The target was the ATP-dependent Clp protease adapter protein ClpS from Rhodobacterales: MALPLGNTRSMLSNVTLMADRKDNDDNDVGVALDVKPKTKRPPLYKVMILNDDFTPMEFVVMVLERFFGMSHAQSFELMLTVHKKGLAVVGVYSHEIAETKVAQVMDFAQRHQHPLQCTMEKE

The starting binder was a nanobody, numbered here sequentially along its chain: QVQLVETGGGLVQAGGSLRLSCVASGGTSSIDIMGWFRQAPGKERDFVAGINLGDGTTYYQDSVKGRFTISRDNAKNTVYLQMNSLKPEDTAVYYCKARLPRDSENYVSYYVWGRGTLVTVSS

This is the structural model for those sequences.
């Protein structure tokens, strides 16, 4: 990807608040809350569609509609991004969901005889 | 590194047939898909047909289905395009193209083009 991942990292923070009433009760709030065990979030994964010159654009639109819940207009616009930029992020999910999405798209492309590729990477 | 050489172009009357060949050399075990694109005067290059060299899956532009057949001879590192029932609108320079698979850390496919072979279909 020509663009850096900086835009996606703006959503990540090591800071969080515990909603647990224990942390707000008796403790010096600063001490108990500064190192809350819940400040870490599970990693999220970007699911990406990669450009492939041997796959028809209409098939890419179908994939976006079917597996990522996009409208036809959204799918067409994102398909153009894939074509122009070489890839596009089509969703961000937990590890298990991202794996499922990748597997579904890859199986669908193979069954319909298209060499389209889908992959994931940690955000 | 990988080089592609097309042969078999020429002048043919409408309704006639031609067979194009594309021979790959240099590092050819790294190619996963080969195929054909064409460029008519004043137009962009358009996909025509492709074949997966591993499993033999074929891909076709709708306008050539039933008239064109792509095939391969892996022992000779060659793909063929049999063009039947040729029409004047099939007139173009036909280019062979190869896709090299990306590794798990590189999302951008590498492509190699041949120099092209001219097909002219007279009415």
């Amino acid at each position: 990807m020509a663009l850096p991942l900086g835009n996606t990292r703006s959503m990540l923070s090591n800071v969080t608040l515990m909603a647990d009433r224990k942390d707000n009760d008796d403790n010096d709030v600063g001490v108990a809350l500064d190192v809350k065990p819940k400040t870490k979030r599970p990693p999220l994964y970007k699911v990406m569609i990669l450009n492939d010159d041997f796959t028809p654009m209409e098939f890419v639109v179908m994939v976006l509609e079917r597996f990522f819940g996009m409208s036809h207009a959204q799918s067409f616009e994102l398909m153009l991004t894939v074509h122009k930029k070489g890839l596009a992020v089509v969703g961000v999910y937990s590890h298990e969901i991202a794996e499922t999405k990748v597997a579904q798209v890859m199986d669908f492309a193979q069954r319909h005889q298209h060499p389209l590729q889908c992959t994931m990477e940690k955000e | 590194q990988v080089q592609l050489v097309e042969t078999g172009g020429g002048l043919v009357q409408a309704g006639g047939s031609l067979r194009l060949s594309c021979v790959a050399s240099g590092g050819t075990s790294s190619i996963d898909i080969m195929g054909w694109f064409r460029q008519a005067p004043g137009k962009e290059r358009d996909f025509v047909a492709g074949i997966n060299l591993g499993d033999g899956t074929t891909y076709y532009q709708d306008s050539v289905k039933g008239r064109f057949t792509i095939s391969r001879d892996n022992a000779k590192n060659t793909v063929y395009l049999q063009m039947n029932s040729l029409k004047p609108e099939d007139t173009a320079v036909y280019y062979c193209k190869a896709r090299l698979p990306r590794d798990s850390e590189n999302y951008v496919s590498y492509y190699v083009w041949g120099r092209g072979t001219l097909v002219t279909v007279s009415s």

All structures and effects described here came from computational prediction, and none was confirmed by experiment.

The first trial was I33H+K97F+Y111N. The binder's I33, in CDR1, lay against the target's F54 and P115. In CDR3, K97 formed a salt bridge with the target's D53, Y111 hydrogen-bonded to D52 and the D53 backbone, and both touched F54. Predicted affinity decreased, and the variant could not be placed reliably. Losing polar partners for the aspartates was a plausible cause, though the three replacements could not be separated.

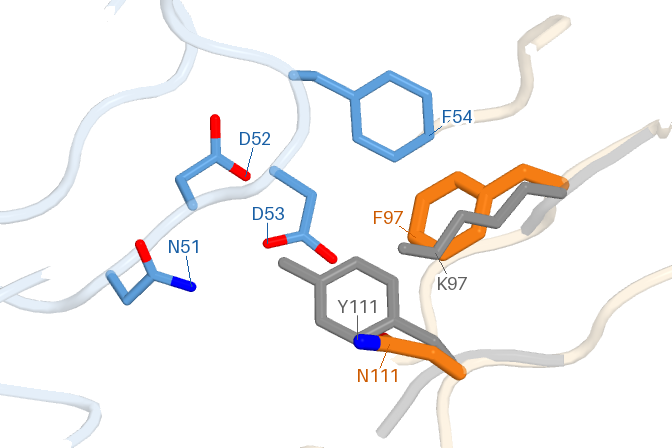
Y111N and K97F are laid onto the earlier pose near the target's D52, D53 and F54, with old side chains gray, new ones orange and target residues blue. The close-ups each come from a single predicted structure, whose polar contacts are dashed; the text counts only contacts that most of the models share.

Trial 2 made L53V+R99A+Y107R in the starting design. The binder's L53, in CDR2, had no consistent contact. Its R99, in CDR3, formed a salt bridge with the target's D52, touched F54 and hydrogen-bonded to the P115 backbone. Its Y107, in the same loop, covered M48, L50, L87 and T119 and hydrogen-bonded to E121. The modelled interface deteriorated, leaving no dependable binding mode. Alanine could not reach R99's partners, and arginine may have suited the largely nonpolar strand surface poorly.

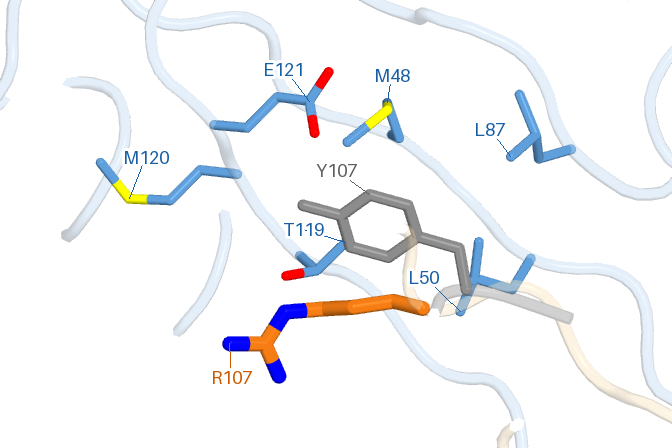
Y107R is shown with the target's M48, L50, L87, T119 and E121.

Trial 3 changed only the arginine that paired with the target's D52, through R99W. This was predicted to destabilize the complex, and the binder's placement became uncertain. Tryptophan gave up the charge, and its rigid rings may have been hard to fit between D52 and F54.

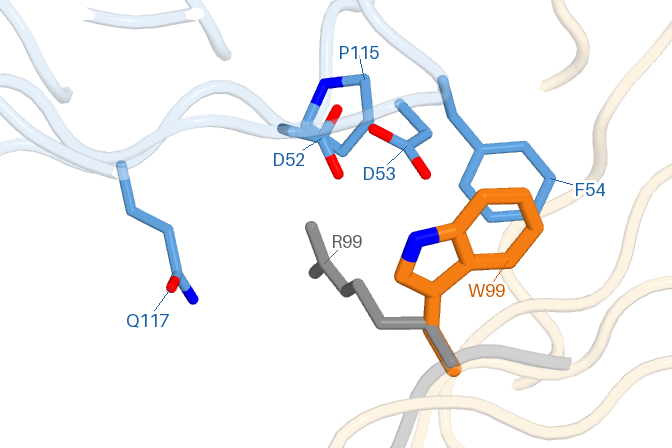
R99W is laid onto the earlier pose beside the target's D52, F54 and P115.

In trial 4, R99G removed that same side chain, with its links to the target's D52, F54 and P115. The replacement was computed to be unfavorable, again without a trustworthy arrangement. Glycine presumably left a gap and loosened CDR3.

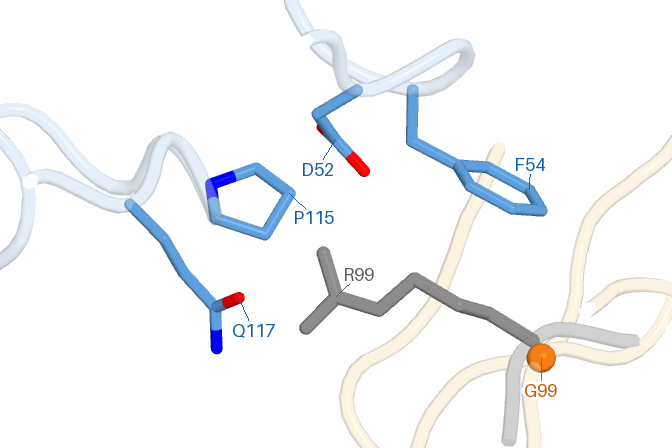
R99G is overlaid on the earlier pose near the target's D52, F54 and P115.

Trial 5, I33F+K97M, altered the isoleucine against the target's F54 and P115 and the lysine paired with D53. The combination was expected to reduce affinity, and its contacts could not be assigned. Methionine kept roughly lysine's length without its charge, while phenylalanine added bulk, and either could have been responsible.

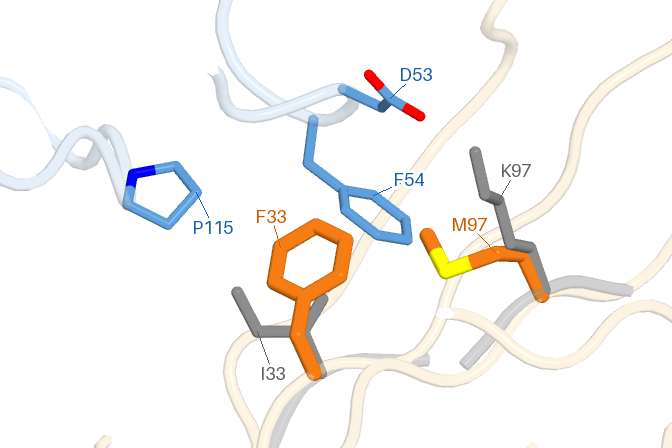
I33F and K97M are laid onto the earlier pose by the target's D53, F54 and P115.

Trial 6 took the binder's contact with the target's F54 and P115 on its own, with I33R. Predicted affinity decreased, and no clear docking emerged. A long, charged side chain was probably a poor match for those nonpolar rings.

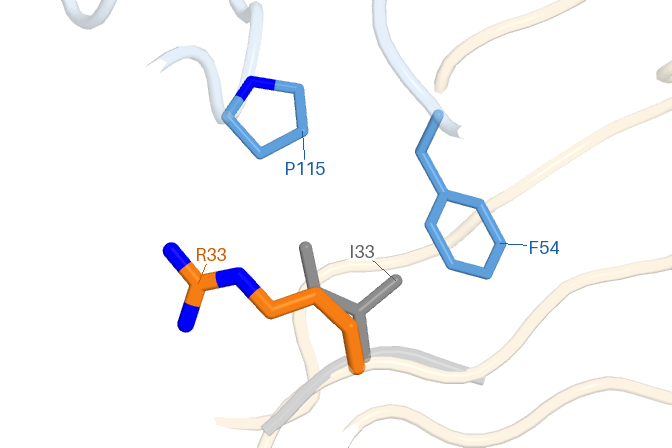
I33R is superimposed on the earlier pose next to the target's F54 and P115.

Trial 7 combined I33H+Y59M+R99K. Alongside the isoleucine by the target's F54 and the arginine at D52, it changed the binder's Y59, in CDR2, which rested against Q113, H114 and P115. The set was predicted to destabilize the complex, leaving the geometry unresolved. Keeping a positive charge at position 99 was not enough in this company.

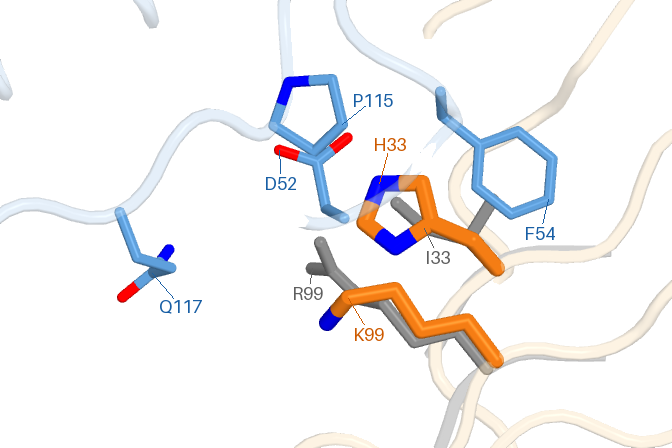
R99K and I33H are shown with the target's D52, F54, P115 and Q117.

Trial 8 tested Y59L alone, replacing the ring that lay along the target's loop from Q113 to P115. The modelled interface deteriorated, with no reliable placement. Tyrosine's broad, flat face probably covered that loop in a way a shorter, branched side chain could not. The starting design remained the current lead.

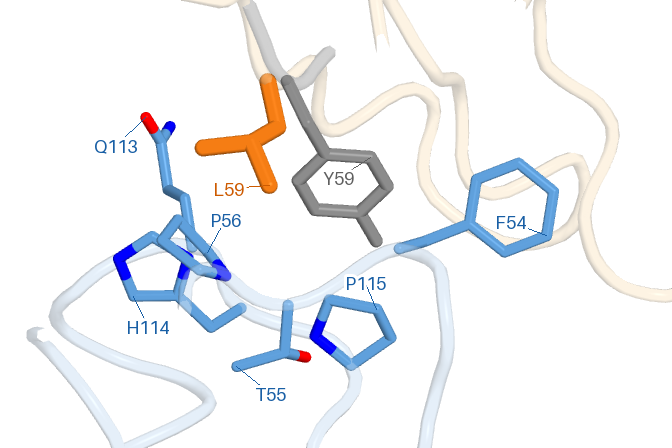
Y59L is laid onto the earlier pose near the target's Q113, H114 and P115.

Trial 9 made D32E+M34I in CDR1. The binder's D32 had no regular contact, and M34 only grazed the target's F54. This pair was expected to enhance affinity, and it became the current lead. Neither new residue touched the target consistently, and the binder's Y111 lost its hydrogen bond to D52, so the contacts did not explain the gain. An indirect effect on the shape of CDR1 was one possibility.

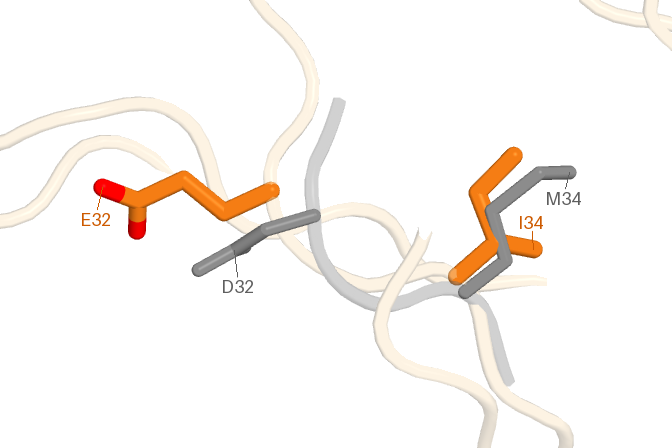
M34I and D32E are shown, with no target residue close enough to be drawn.

Trial 10 added I33L+R99M+Y107L to that lead. These binder positions had supplied, respectively, the contact with the target's F54 and P115, the salt bridge to D52, and the cover over the strands around L50. Predicted affinity increased, and all three replacements were carried forward.

The binder shifted on the target. Its L33 still met F54 and P115, M99 lay against D52, and L107 rested on L50. Meanwhile, the binder's K97 lost contact with F54, and its R102 lost a hydrogen bond to Q117. So the salt bridge to D52 and the hydrogen bond to E121 were dispensable in this combination. Methionine, slender and flexible like arginine, may have filled a space that glycine and tryptophan could not, but no single replacement could be given the credit.

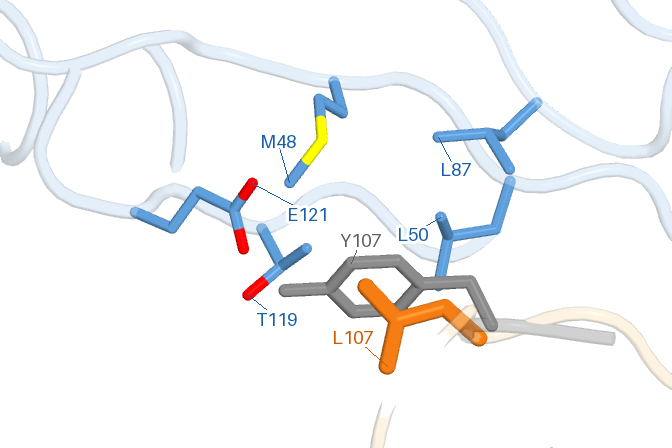
Y107L is shown with the target's M48, L50, L87, T119 and E121.

In trial 11, K97G+L107D replaced the binder's lysine paired with the target's D53 and its leucine against L50. The pair was computed to be strongly unfavorable, and no credible binding mode remained. Removing the salt bridge and putting a carboxylate by a nonpolar patch were both likely costs.

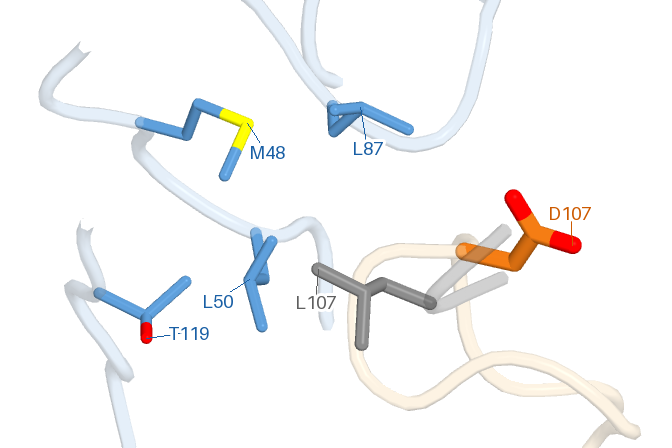
L107D is laid onto the earlier pose beside the target's M48, L50, L87 and T119.

Trial 12 was G50L+R102I+N106Y. The binder's G50, in CDR2, just brushed the target's F54, and its N106, in CDR3, just brushed L87. Its R102, also in CDR3, lay against the target's L50 and hydrogen-bonded to the N51 backbone. The modelled interface deteriorated sharply, and the placement was uncertain. Leucine may have crowded F54, and isoleucine had no side-chain donor for the hydrogen bond, although neither effect was isolated.

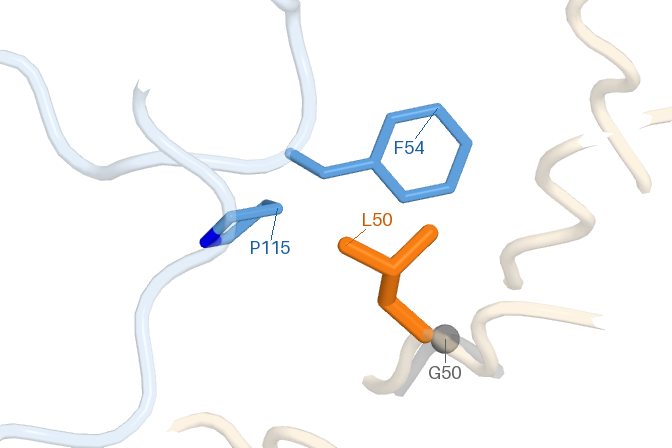
G50L is overlaid on the earlier pose near the target's F54 and P115.

Trial 13 made I34Y, at a binder residue that hardly reached the target's F54. Predicted affinity decreased steeply, with no dependable structure for the complex. This position usually points into a nanobody's core, so a large ring may have displaced CDR1 and the neighboring L33.

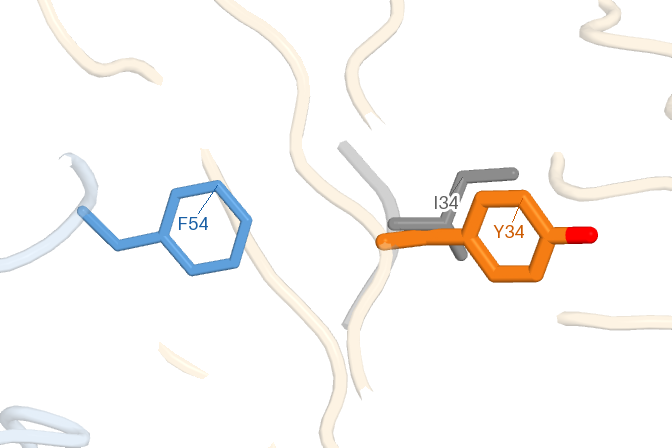
I34Y is shown with the target's F54.

Trial 14, I34M+R102Q, restored the original methionine on the fringe of the target's F54 and changed the arginine at L50 and N51. It was expected to reduce affinity greatly, and the new contacts were indeterminate. Glutamine could still donate a hydrogen bond but had less reach and no charge. The reversion might also have undone the gain from trial 9.

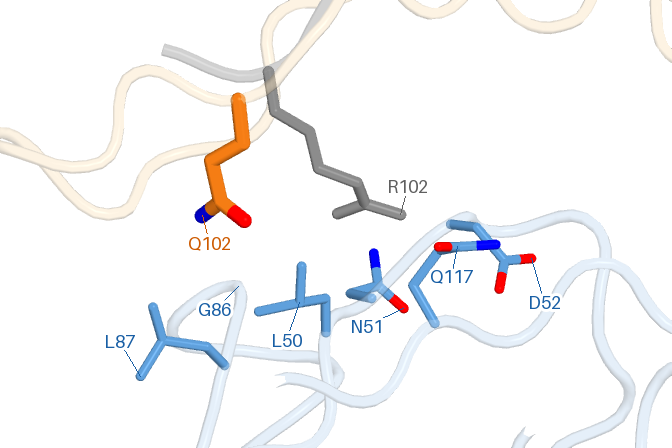
R102Q is shown among the target's L50, N51, D52, L87 and Q117.

Trial 15 revisited those binder positions with I34A+R102N, again replacing a marginal neighbor of the target's F54 and the partner of L50 and N51. This was predicted to destabilize the complex severely, and the docking was unresolved. Alanine may have left a cavity beneath CDR1, and asparagine may have fallen short of the target. Because R102 was never changed alone, its importance remained an inference.

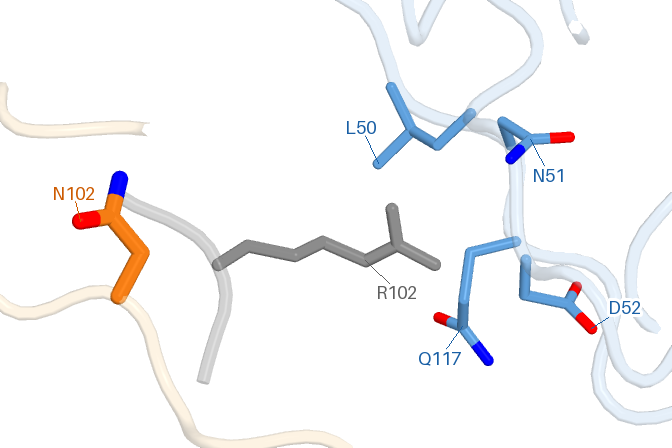
R102N is laid onto the earlier pose by the target's L50, N51, D52 and Q117.

Trial 16 made P101K, at a CDR3 proline with no persistent target contact. The modelled interface improved, and this variant became the current lead. The lysine made no persistent contact either, and the binder's Y111 lost its contact with the target's F54, so the contacts offered no explanation. A freer backbone, or added positive charge toward an acidic target loop, might have helped.

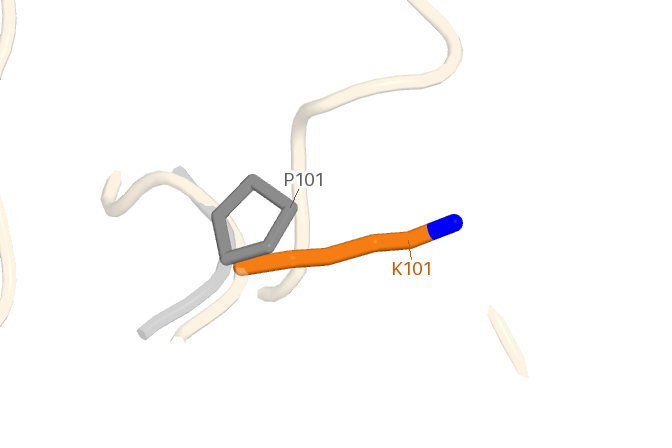
P101K is shown, with no target residue near enough to be drawn.

Trial 17 was G54A, at a glycine in the binder's CDR2 that did not regularly meet the target. Predicted affinity was essentially unchanged, and the current lead was kept. The alanine also stayed clear, suggesting that there was room for a methyl group but nothing for it to gain.

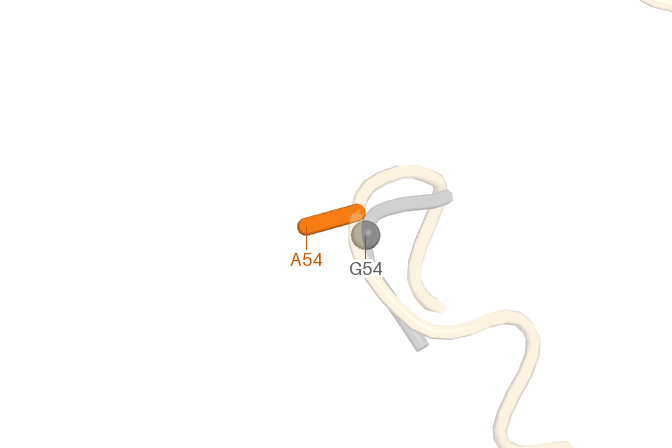
G54A is shown, with no target residue within drawing range.

Trial 18, L33V, shortened the binder's leucine against the target's F54 and P115. The replacement was computed to be highly unfavorable. The binder moved, and V33 kept F54 but lost P115. Valine apparently lacked the reach to span both rings, as isoleucine and leucine had done.

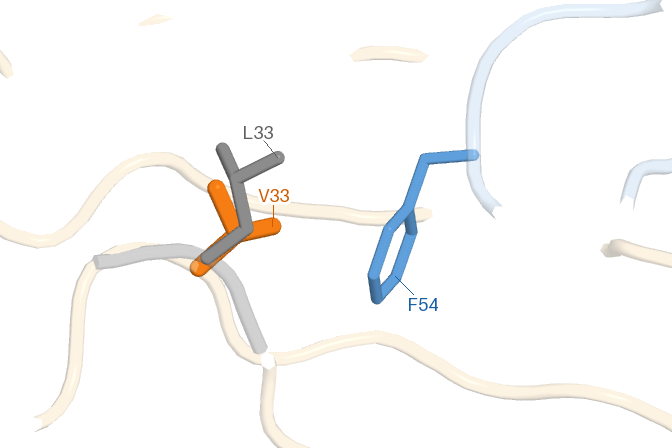
L33V is shown beside the target's F54, with the old binder laid onto the new pose.

The best design overall was therefore the one from trial 16, carrying D32E+I33L+M34I+R99M+P101K+Y107L. Its modelled interface was far better than that of the starting design and was predicted with confidence.

Its sequence was: QVQLVETGGGLVQAGGSLRLSCVASGGTSSIELIGWFRQAPGKERDFVAGINLGDGTTYYQDSVKGRFTISRDNAKNTVYLQMNSLKPEDTAVYYCKAMLKRDSENLVSYYVWGRGTLVTVSS

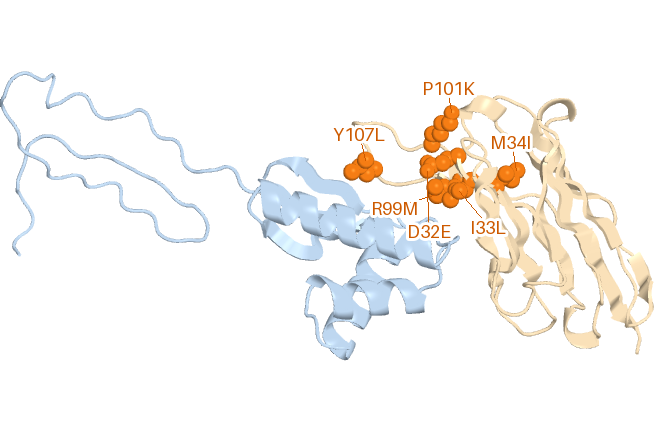
The whole final complex is shown with the target pale blue, the binder pale orange and the side chains that differ from the start as orange spheres.

So what did this target want from a binder? The predictions favored nonpolar cover for its exposed loop residues. The binder's L33 spanned the target's F54 and P115, the framework residues F37 and F47, never varied, also met F54, and the aromatic Y59 lay along Q113 to P115. At the target's D53, the favored design offered a salt bridge from K97 and a backbone hydrogen bond from Y111, while the flexible, uncharged M99 sufficed beside D52. On the strands, L107 met the target's L50 and L87, and the long R102 lay against L50 while hydrogen-bonding to the N51 backbone. The binder's E32, I34 and K101 accompanied computed gains with little or no direct contact.

The clearest things to avoid, from single replacements in the binder, were arginine or valine at 33, tyrosine at 34, leucine at 59, and glycine or tryptophan at 99. With less certainty, since they came only in combinations, the predictions also argued against removing the charge at 97, shortening R102, adding bulk at 50 or placing a charge at 107.